Nanobody design against ABC-three component system middle component 6

The target is ABC-three component system middle component 6, from Lactobacillaceae: MTRMRKMLLLDQNKTPQNTVYYLSAVIMGLLAHNDNLDYIELLERLEIQSKRDVNPIFFGLALNFLYLIDKIRLDERGNLHVS

Starting nanobody, numbered sequentially: QVQLVESGGGLVRPGGSLRLSCAASGSISSFVYTGWYRQAPGKQRELVARIYKDGSISYADSVKGRFTISRDNAKNAVYLQMNSLKPEDTAVYYCNALSIGPPPTAYWGQGTQVTVSS

Predicted starting complex, target first:
Amino acid sequence: MTRMRKMLLLDQNKTPQNTVYYLSAVIMGLLAHNDNLDYIELLERLEIQSKRDVNPIFFGLALNFLYLIDKIRLDERGNLHVS
Amino acid sequence: QVQLVESGGGLVRPGGSLRLSCAASGSISSFVYTGWYRQAPGKQRELVARIYKDGSISYADSVKGRFTISRDNAKNAVYLQMNSLKPEDTAVYYCNALSIGPPPTAYWGQGTQVTVSS
């Protein structure tokens, strides 16, 4: 049981969908406290909070997901806003 | 997908000038902004200058009046003219750009060393 649960959690944590969902949640938390954050500053804060380098591909996928479900927008000056 | 390559760094005496260039491998006409950051040893990376799609420009207070950012959309290039250089300007200078996407993506060059020393 314990070995099987550990394997399942690792598999789920490593899938692209799980990474995108996790990053999306952290991004929404950061923007809830600091609306109007520059794209680069948001990524830096995300890396600080997660205590690791964030794959820029998954960061972009998380932003695109949030944009498509109308939770954020990127303005013409590169700042992110909660919709 | 877009590569940014800096050039023009080097060693210069205080009061001297350097011109940094950043060549993009793809079209820069769709970038939200393009600009320059720098990082000195033991310090956080900082914004030096940024030029937005609409042509507006932002400078760090420490470089206003001494540095000028410009771009040439036909050549897919961004430039940083650095005059009246000081030892405090010593750093690795990074070109960066933000594309709108999809997905929105920041691009970074590998950096060029600028050293201002007697």
């Amino acid at each position: 049981m314990t070995r099987m649960r550990k394997m399942l959690l690792l598999d789920q944590n490593k899938t692209p969908q799980n990474t995108v969902y996790y990053l999306s949640a952290v991004i929404m938390g950061l923007l809830a406290h600091n609306d109007n954050l520059d794209y680069i500053e948001l990524l830096e804060r995300l890396e600080i909070q997660s205590k690791r380098d964030v794959n820029p591909i998954f960061f972009g996928l998380a932003l695109n997901f949030l944009y498509l479900i109308d939770k954020i927008r990127l303005d013409e000056r590169g700042n992110l806003h909660v919709s | 997908q877009v590569q940014l390559v800096e050039s023009g760094g080097g060693l210069v005496r205080p009061g001297g000038s350097l011109r940094l260039s950043c060549a993009a491998s793809g079209s820069i006409s769709s970038f939200v902004y393009t600009g320059w950051y720098r990082q000195a040893p033991g310090k956080q990376r900082e914004l030096v200058a940024r030029i937005y799609k609409d042509g507006s420009i932002s400078y760090a207070d420490s470089v206003k009046g001494r540095f000028t950012i410009s771009r040439d959309n036909a050549k897919n290039a961004v430039y940083l003219q650095m005059n009246s250089l000081k030892p405090e300007d010593t750093a690795v200078y990074y070109c960066n750009a933000l594309s709108i996407g999809p997905p929105p993506t920041a691009y970074w060059g590998q950096g060029t060393q600028v050293t201002v020393s007697s």

All structures and binding effects here are computed predictions; nothing has been measured.

1. Q: Nanobody Y33 (CDR1) hydrogen-bonds to target D38 and touches I40. Nanobody P104 (CDR3) meets target Y39 and L74, with a backbone hydrogen bond to Y39. Are the replacements Y33W and P104I expected to enhance or reduce affinity?

A: Expected to enhance it; this variant becomes the incumbent. W33 keeps only I40, while I104 contacts Y39 and L63 and moves its backbone bond to N64. Added hydrophobic bulk may help at either position.

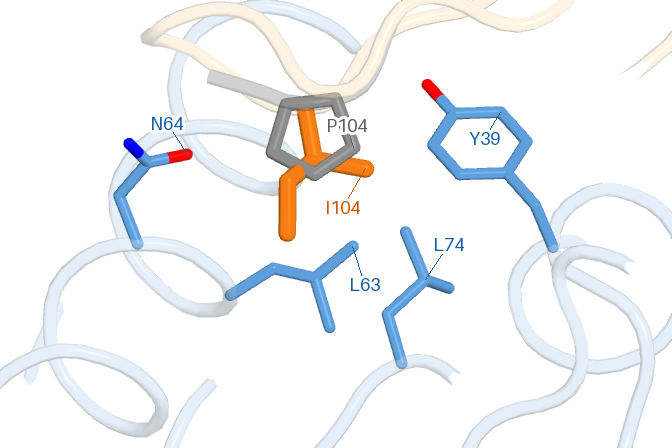
P104I beside target Y39, L63, N64 and L74, with the old side chain gray, the new orange and target residues blue. The close-ups each come from a single predicted structure, whose polar contacts are dashed; the text goes by what most predictions agree on, which may be fewer bonds.

2. Q: I104 rests against target Y39 and L63 and bonds to N64. Could I104T weaken the interaction?

A: Yes, it likely does. T104 retains only Y39, and nanobody I100 loses target L74. Threonine is probably too small and polar for this hydrophobic patch.

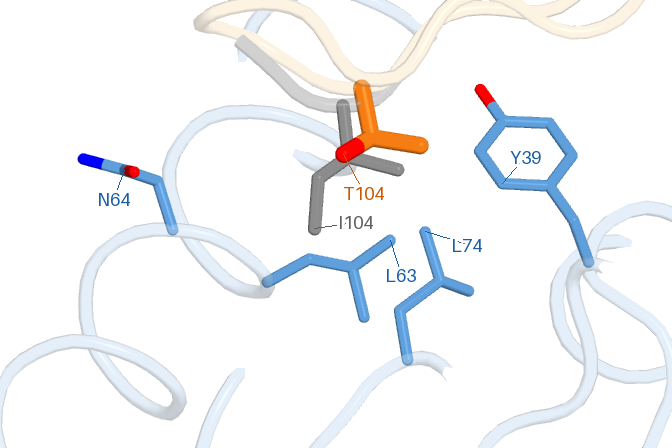
I104T with target Y39, L63, N64 and L74.

3. Q: W33 touches target I40, Y52 (CDR2) lies against R77, and T105 (CDR3) grazes Y39. After W33L, Y52W and T105L, does predicted binding go down?

A: Yes, sharply. W52 adds a hydrogen bond to R77's backbone and nanobody P102 gains target Y67, but neither leucine makes steady contact. Losing the ring at 33 may contribute.

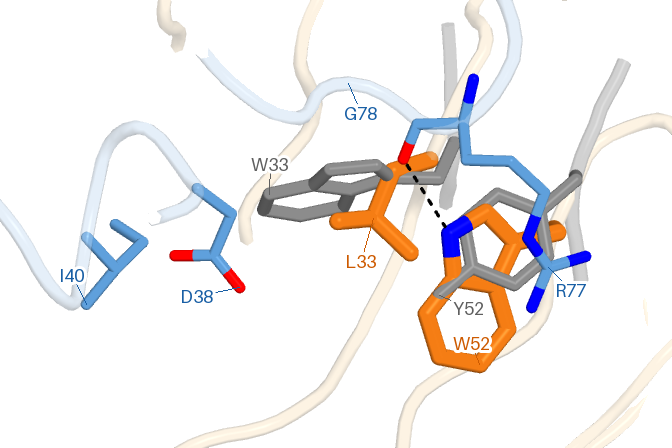
W33L and Y52W with target D38, I40, R77 and G78.

4. Q: In CDR3, N96 skims target I40 and A106 contacts Y39. Would N96E with A106I make a weaker binder?

A: Yes, it is predicted to be weaker. E96 stays peripheral, and I106 reaches both Y39 and I40, but framework W108 loses I40. The bulkier isoleucine may crowd it out.

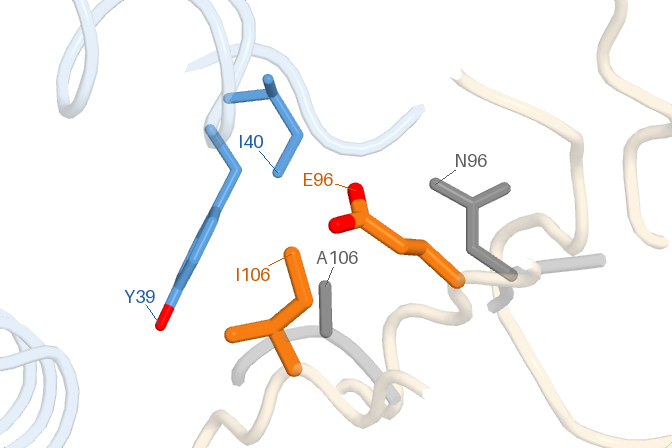
A106I and N96E with target Y39 and I40.

5. Q: R50 (CDR2) forms a salt bridge with target D38, and Y52 leans on R77. Do R50S and Y52G damage binding?

A: They do; predicted binding suffers severely. No reliable bound arrangement emerges, plausibly because a charge pair and an aromatic contact disappear together.

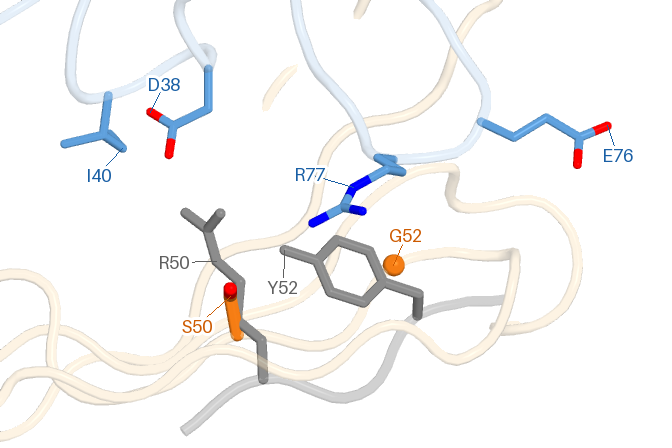
R50S and Y52G with target D38, I40, E76 and R77.

6. Q: R50 pairs with target D38, and S56 (CDR2) hydrogen-bonds to R77. Do R50F and S56L bring a gain of affinity?

A: No, predicted affinity falls steeply. F50 finds no lasting partner and L56 merely touches R77, although nanobody L98 gains target L74. Hydrophobic side chains seem poor partners for these charged residues.

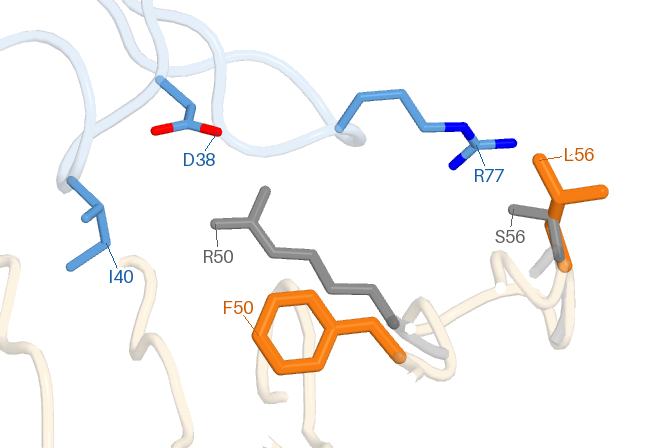
S56L and R50F with target D38, I40 and R77.

7. Q: In CDR3, P102 brushes target N64, P103 contacts G60, and A106 contacts Y39. Are P102V, P103T and A106P expected to enhance or reduce affinity?

A: Expected to enhance it, giving a new incumbent. V102 grazes Y67 and L68, T103 meets N64, and P106 keeps Y39. Nanobody G101 gains a backbone hydrogen bond to target Y67. Redistributing the prolines may let the loop settle along this helix.

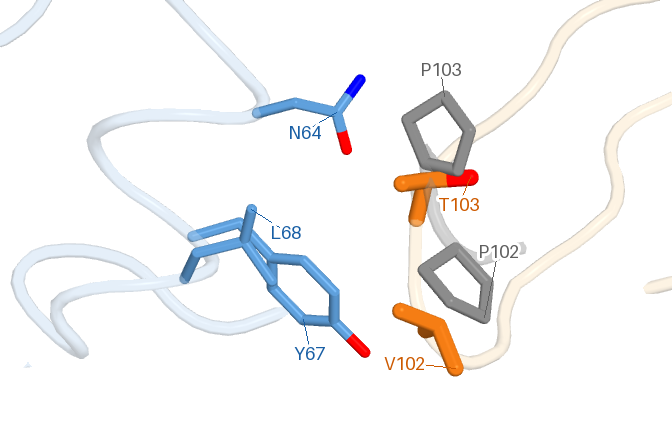
P103T and P102V with target N64, Y67 and L68, the old binder overlaid on the new pose.

8. Q: L98 (CDR3) touches target Y39. I104 now nestles among target Y39, L63, Y67 and L74, still bonded to N64. Could L98K with I104Y weaken the interaction?

A: Yes, it likely weakens it greatly. The complex cannot be modelled with confidence. A charge beside Y39, an oversized ring at 104, or both could be responsible.

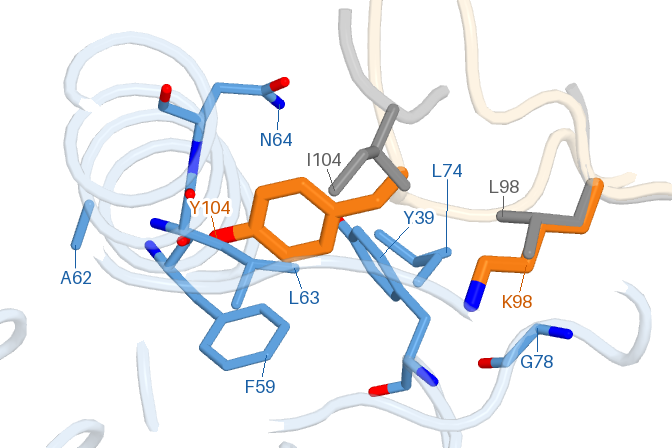
I104Y and L98K overlaid on the earlier pose, with target residues including Y39, L63, N64 and L74.

9. Q: N96 skims target I40, G101 bonds to Y67, and I104 occupies the hydrophobic patch. After N96G, G101E and I104V, does predicted binding go down?

A: Yes, a long way. G96 and E101 make no steady contact. V104 keeps most partners but loses Y39, and neighboring contacts rearrange. The loop may need glycine's flexibility at 101, though that replacement is not isolated.

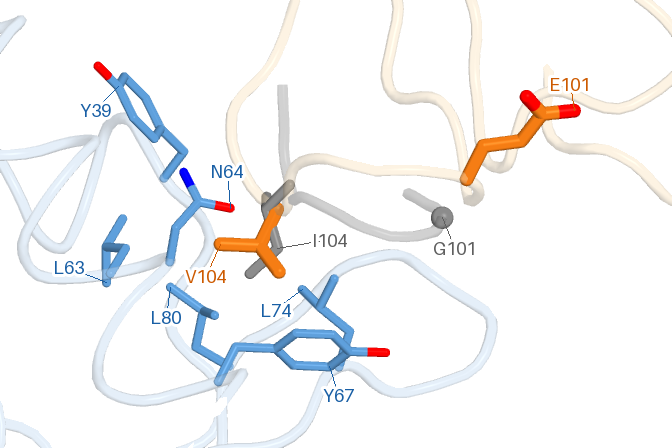
I104V and G101E with target Y39, L63, N64, Y67 and L74.

10. Q: V32 (CDR1) touches target R77, I100 (CDR3) spans Y67 and L74, and P106 meets Y39. Would V32D, I100V and P106N make a weaker binder?

A: Yes, weaker by prediction. V100 keeps only L74, and N106 stays on Y39. Rather than pairing with R77, D32 lies near target D75 and E76, where like charges may repel.

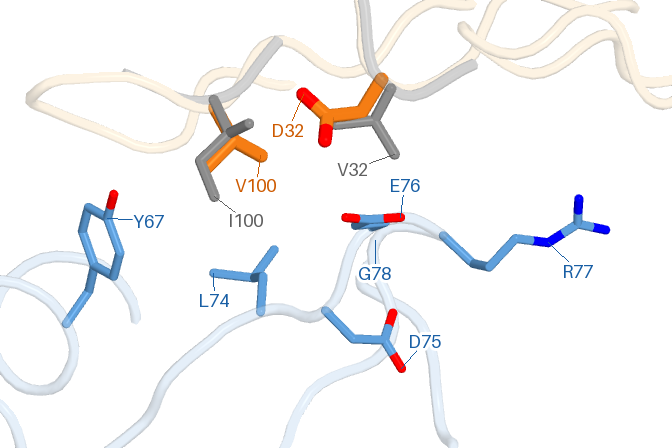
I100V and V32D with target Y67, L74, D75, E76 and R77.

11. Q: Y52 lies against target R77. Does Y52N damage binding?

A: It does; predicted binding suffers. N52 still touches R77, but a small amide probably cannot match the broad face that an aromatic ring offers arginine.

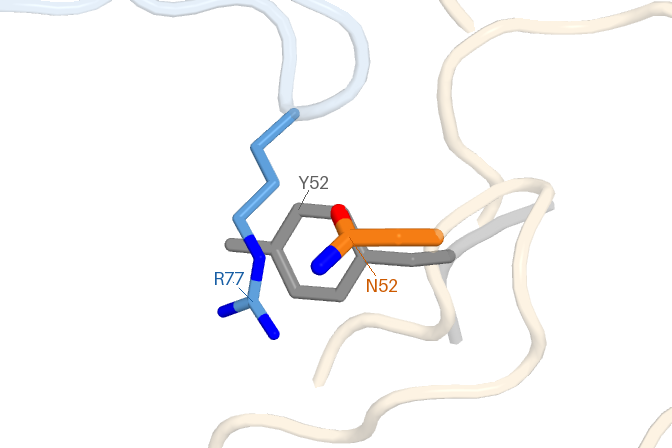
Y52N with target R77.

12. Q: R50 forms its salt bridge with target D38. Is R50Y a gain-of-affinity replacement?

A: No, it greatly reduces predicted affinity. Y50 hydrogen-bonds to D38 and framework R45 gains a salt bridge with target E47, but nanobody Y37, T103 and I104 each lose a contact. A neutral hydrogen bond apparently cannot replace the charge pair.

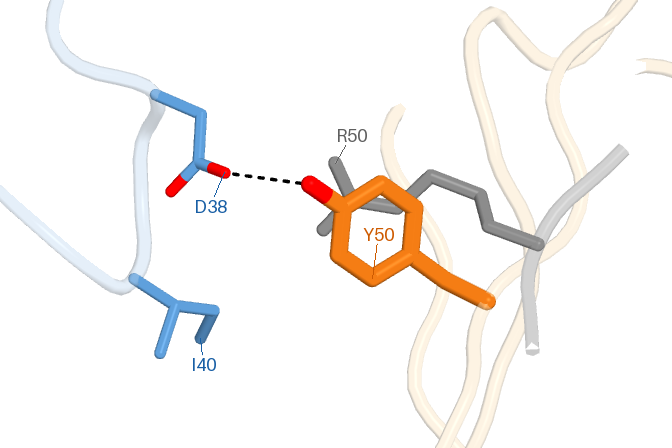
R50Y with target D38 and I40.

13. Q: R50 pairs with target D38, G101 bonds to Y67, and I104 sits in the hydrophobic patch. Are R50K, G101Y and I104F expected to enhance or reduce affinity?

A: Expected to reduce it greatly. K50 preserves the salt bridge, while Y101 makes no steady contact. F104 reaches target I72 and L80 but loses Y39 and the backbone bond to N64. Nanobody L98, I100 and T103 also lose contacts, suggesting that the new rings displace the loop.

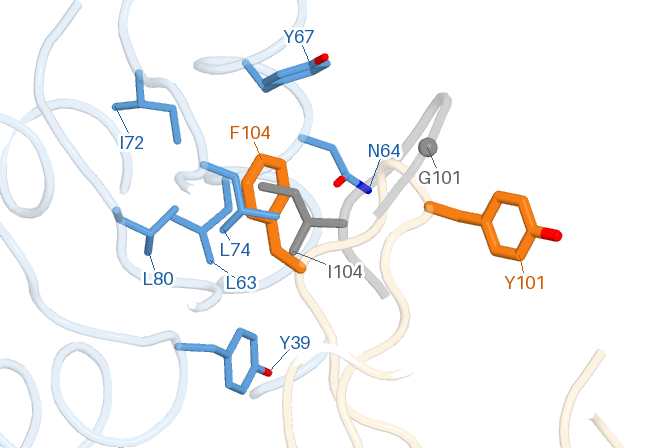
I104F and G101Y with target residues including Y39, N64, Y67, I72 and L80.

14. Q: T103 touches target N64, and I104 contacts Y39, L63, Y67 and L74 while bonding to N64. Could T103Y with I104R weaken the interaction?

A: Yes, it likely weakens it severely. Y103 has no stable partner, R104 keeps only Y67 and L74, and nanobody G101 loses its bond. A charge probably suits this hydrophobic patch badly.

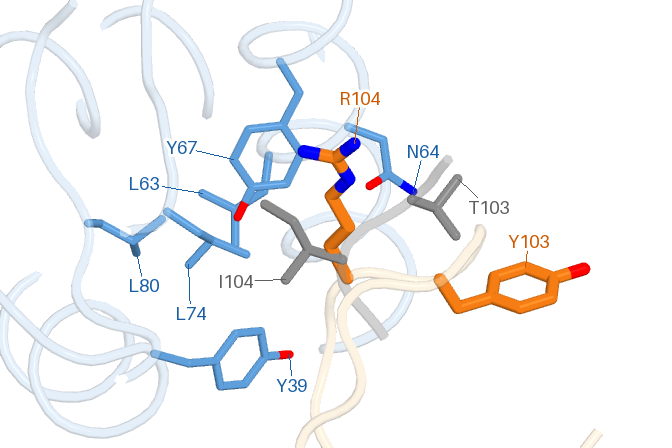
I104R and T103Y with target Y39, L63, N64, Y67 and L74.

15. Q: Y52 leans on target R77, and I104 lies in the hydrophobic patch. After Y52R and I104F, does predicted binding go down?

A: Yes, drastically, and the binder's placement becomes uncertain. R52 may repel R77, and phenylalanine may be too large at 104.

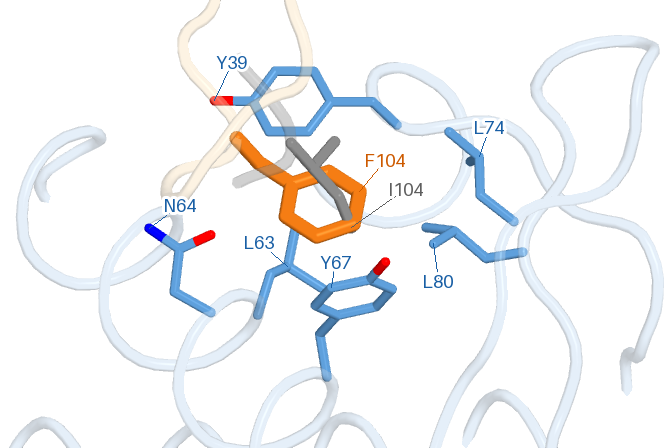
I104F with target Y39, L63, N64, Y67 and L74.

16. Q: I100 contacts target Y67 and L74. Would I100T make a weaker binder?

A: Not weaker; it is predicted to be stronger and becomes the incumbent. T100 trades those contacts for a hydrogen bond to Y67. Threonine keeps a branched shape, and its hydroxyl appears well placed for the tyrosine.

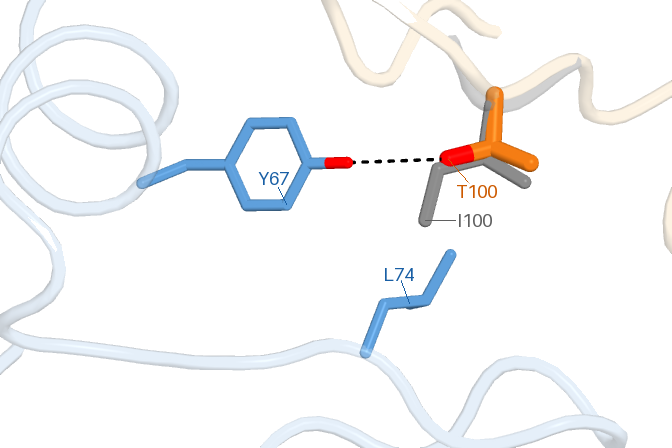
I100T with target Y67 and L74.

17. Q: T103 touches target N64, and P106 touches Y39. Do T103F and P106V damage binding?

A: They do; predicted binding suffers. F103 adds L68 and V106 keeps Y39, but nanobody L98 loses Y39, and W33 loses its contacts with target D38 and G78. The altered loop may shift the whole binder.

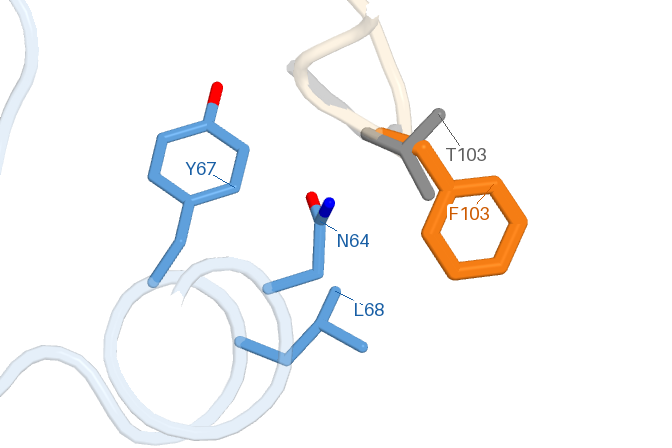
T103F with target N64, Y67 and L68.

18. Q: W33 covers target D38, I40 and G78. I104 contacts target Y39, L63, Y67 and L74 and bonds to N64. Do W33F and I104L bring a gain of affinity?

A: No, they reduce predicted affinity. F33 loses G78, L104 loses L63, and nanobody G101 loses its bond to Y67. Both size and branching may matter, though their effects are not separated.

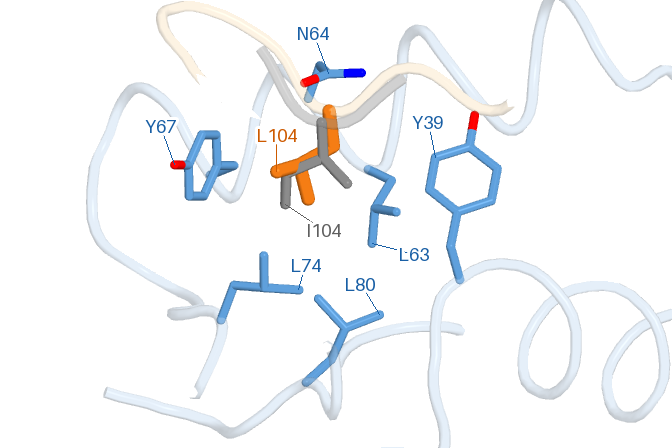
I104L with target Y39, L63, N64, Y67 and L74.

The best design is variant 16, carrying Y33W, I100T, P102V, P103T, P104I and A106P. It has a confidently modelled interface and is predicted to bind far better than the start.

Final sequence: QVQLVESGGGLVRPGGSLRLSCAASGSISSFVWTGWYRQAPGKQRELVARIYKDGSISYADSVKGRFTISRDNAKNAVYLQMNSLKPEDTAVYYCNALSTGVTITPYWGQGTQVTVSS

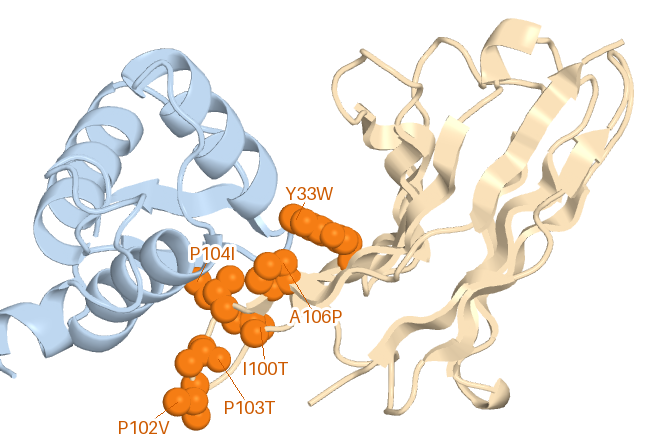
The final complex, with the target pale blue, the binder pale orange and side chains that differ from the start as orange spheres.

The predictions favor a binder that engages two regions of this target. In the first, CDR3 places isoleucine 104 among target Y39, L63, Y67 and L74, with a backbone bond to N64. Threonine 100 and glycine 101 hydrogen-bond to target Y67, threonine 103 meets N64, and leucine 98 and proline 106 flank Y39. In the second, arginine 50 pairs with target D38, while tyrosine 52, serine 56 and valine 32 gather around R77. Tryptophan 33 covers target D38, I40 and G78, and framework Y37 and W108 also contact I40.

The predictions disfavor a neutral residue at binder position 50, a small polar one at 52, and threonine at 104. Less certainly, because these came in combinations, they also disfavor rings or charge at 104, replacing glycine 101, rings at 103, shrinking tryptophan 33, and acid at 32.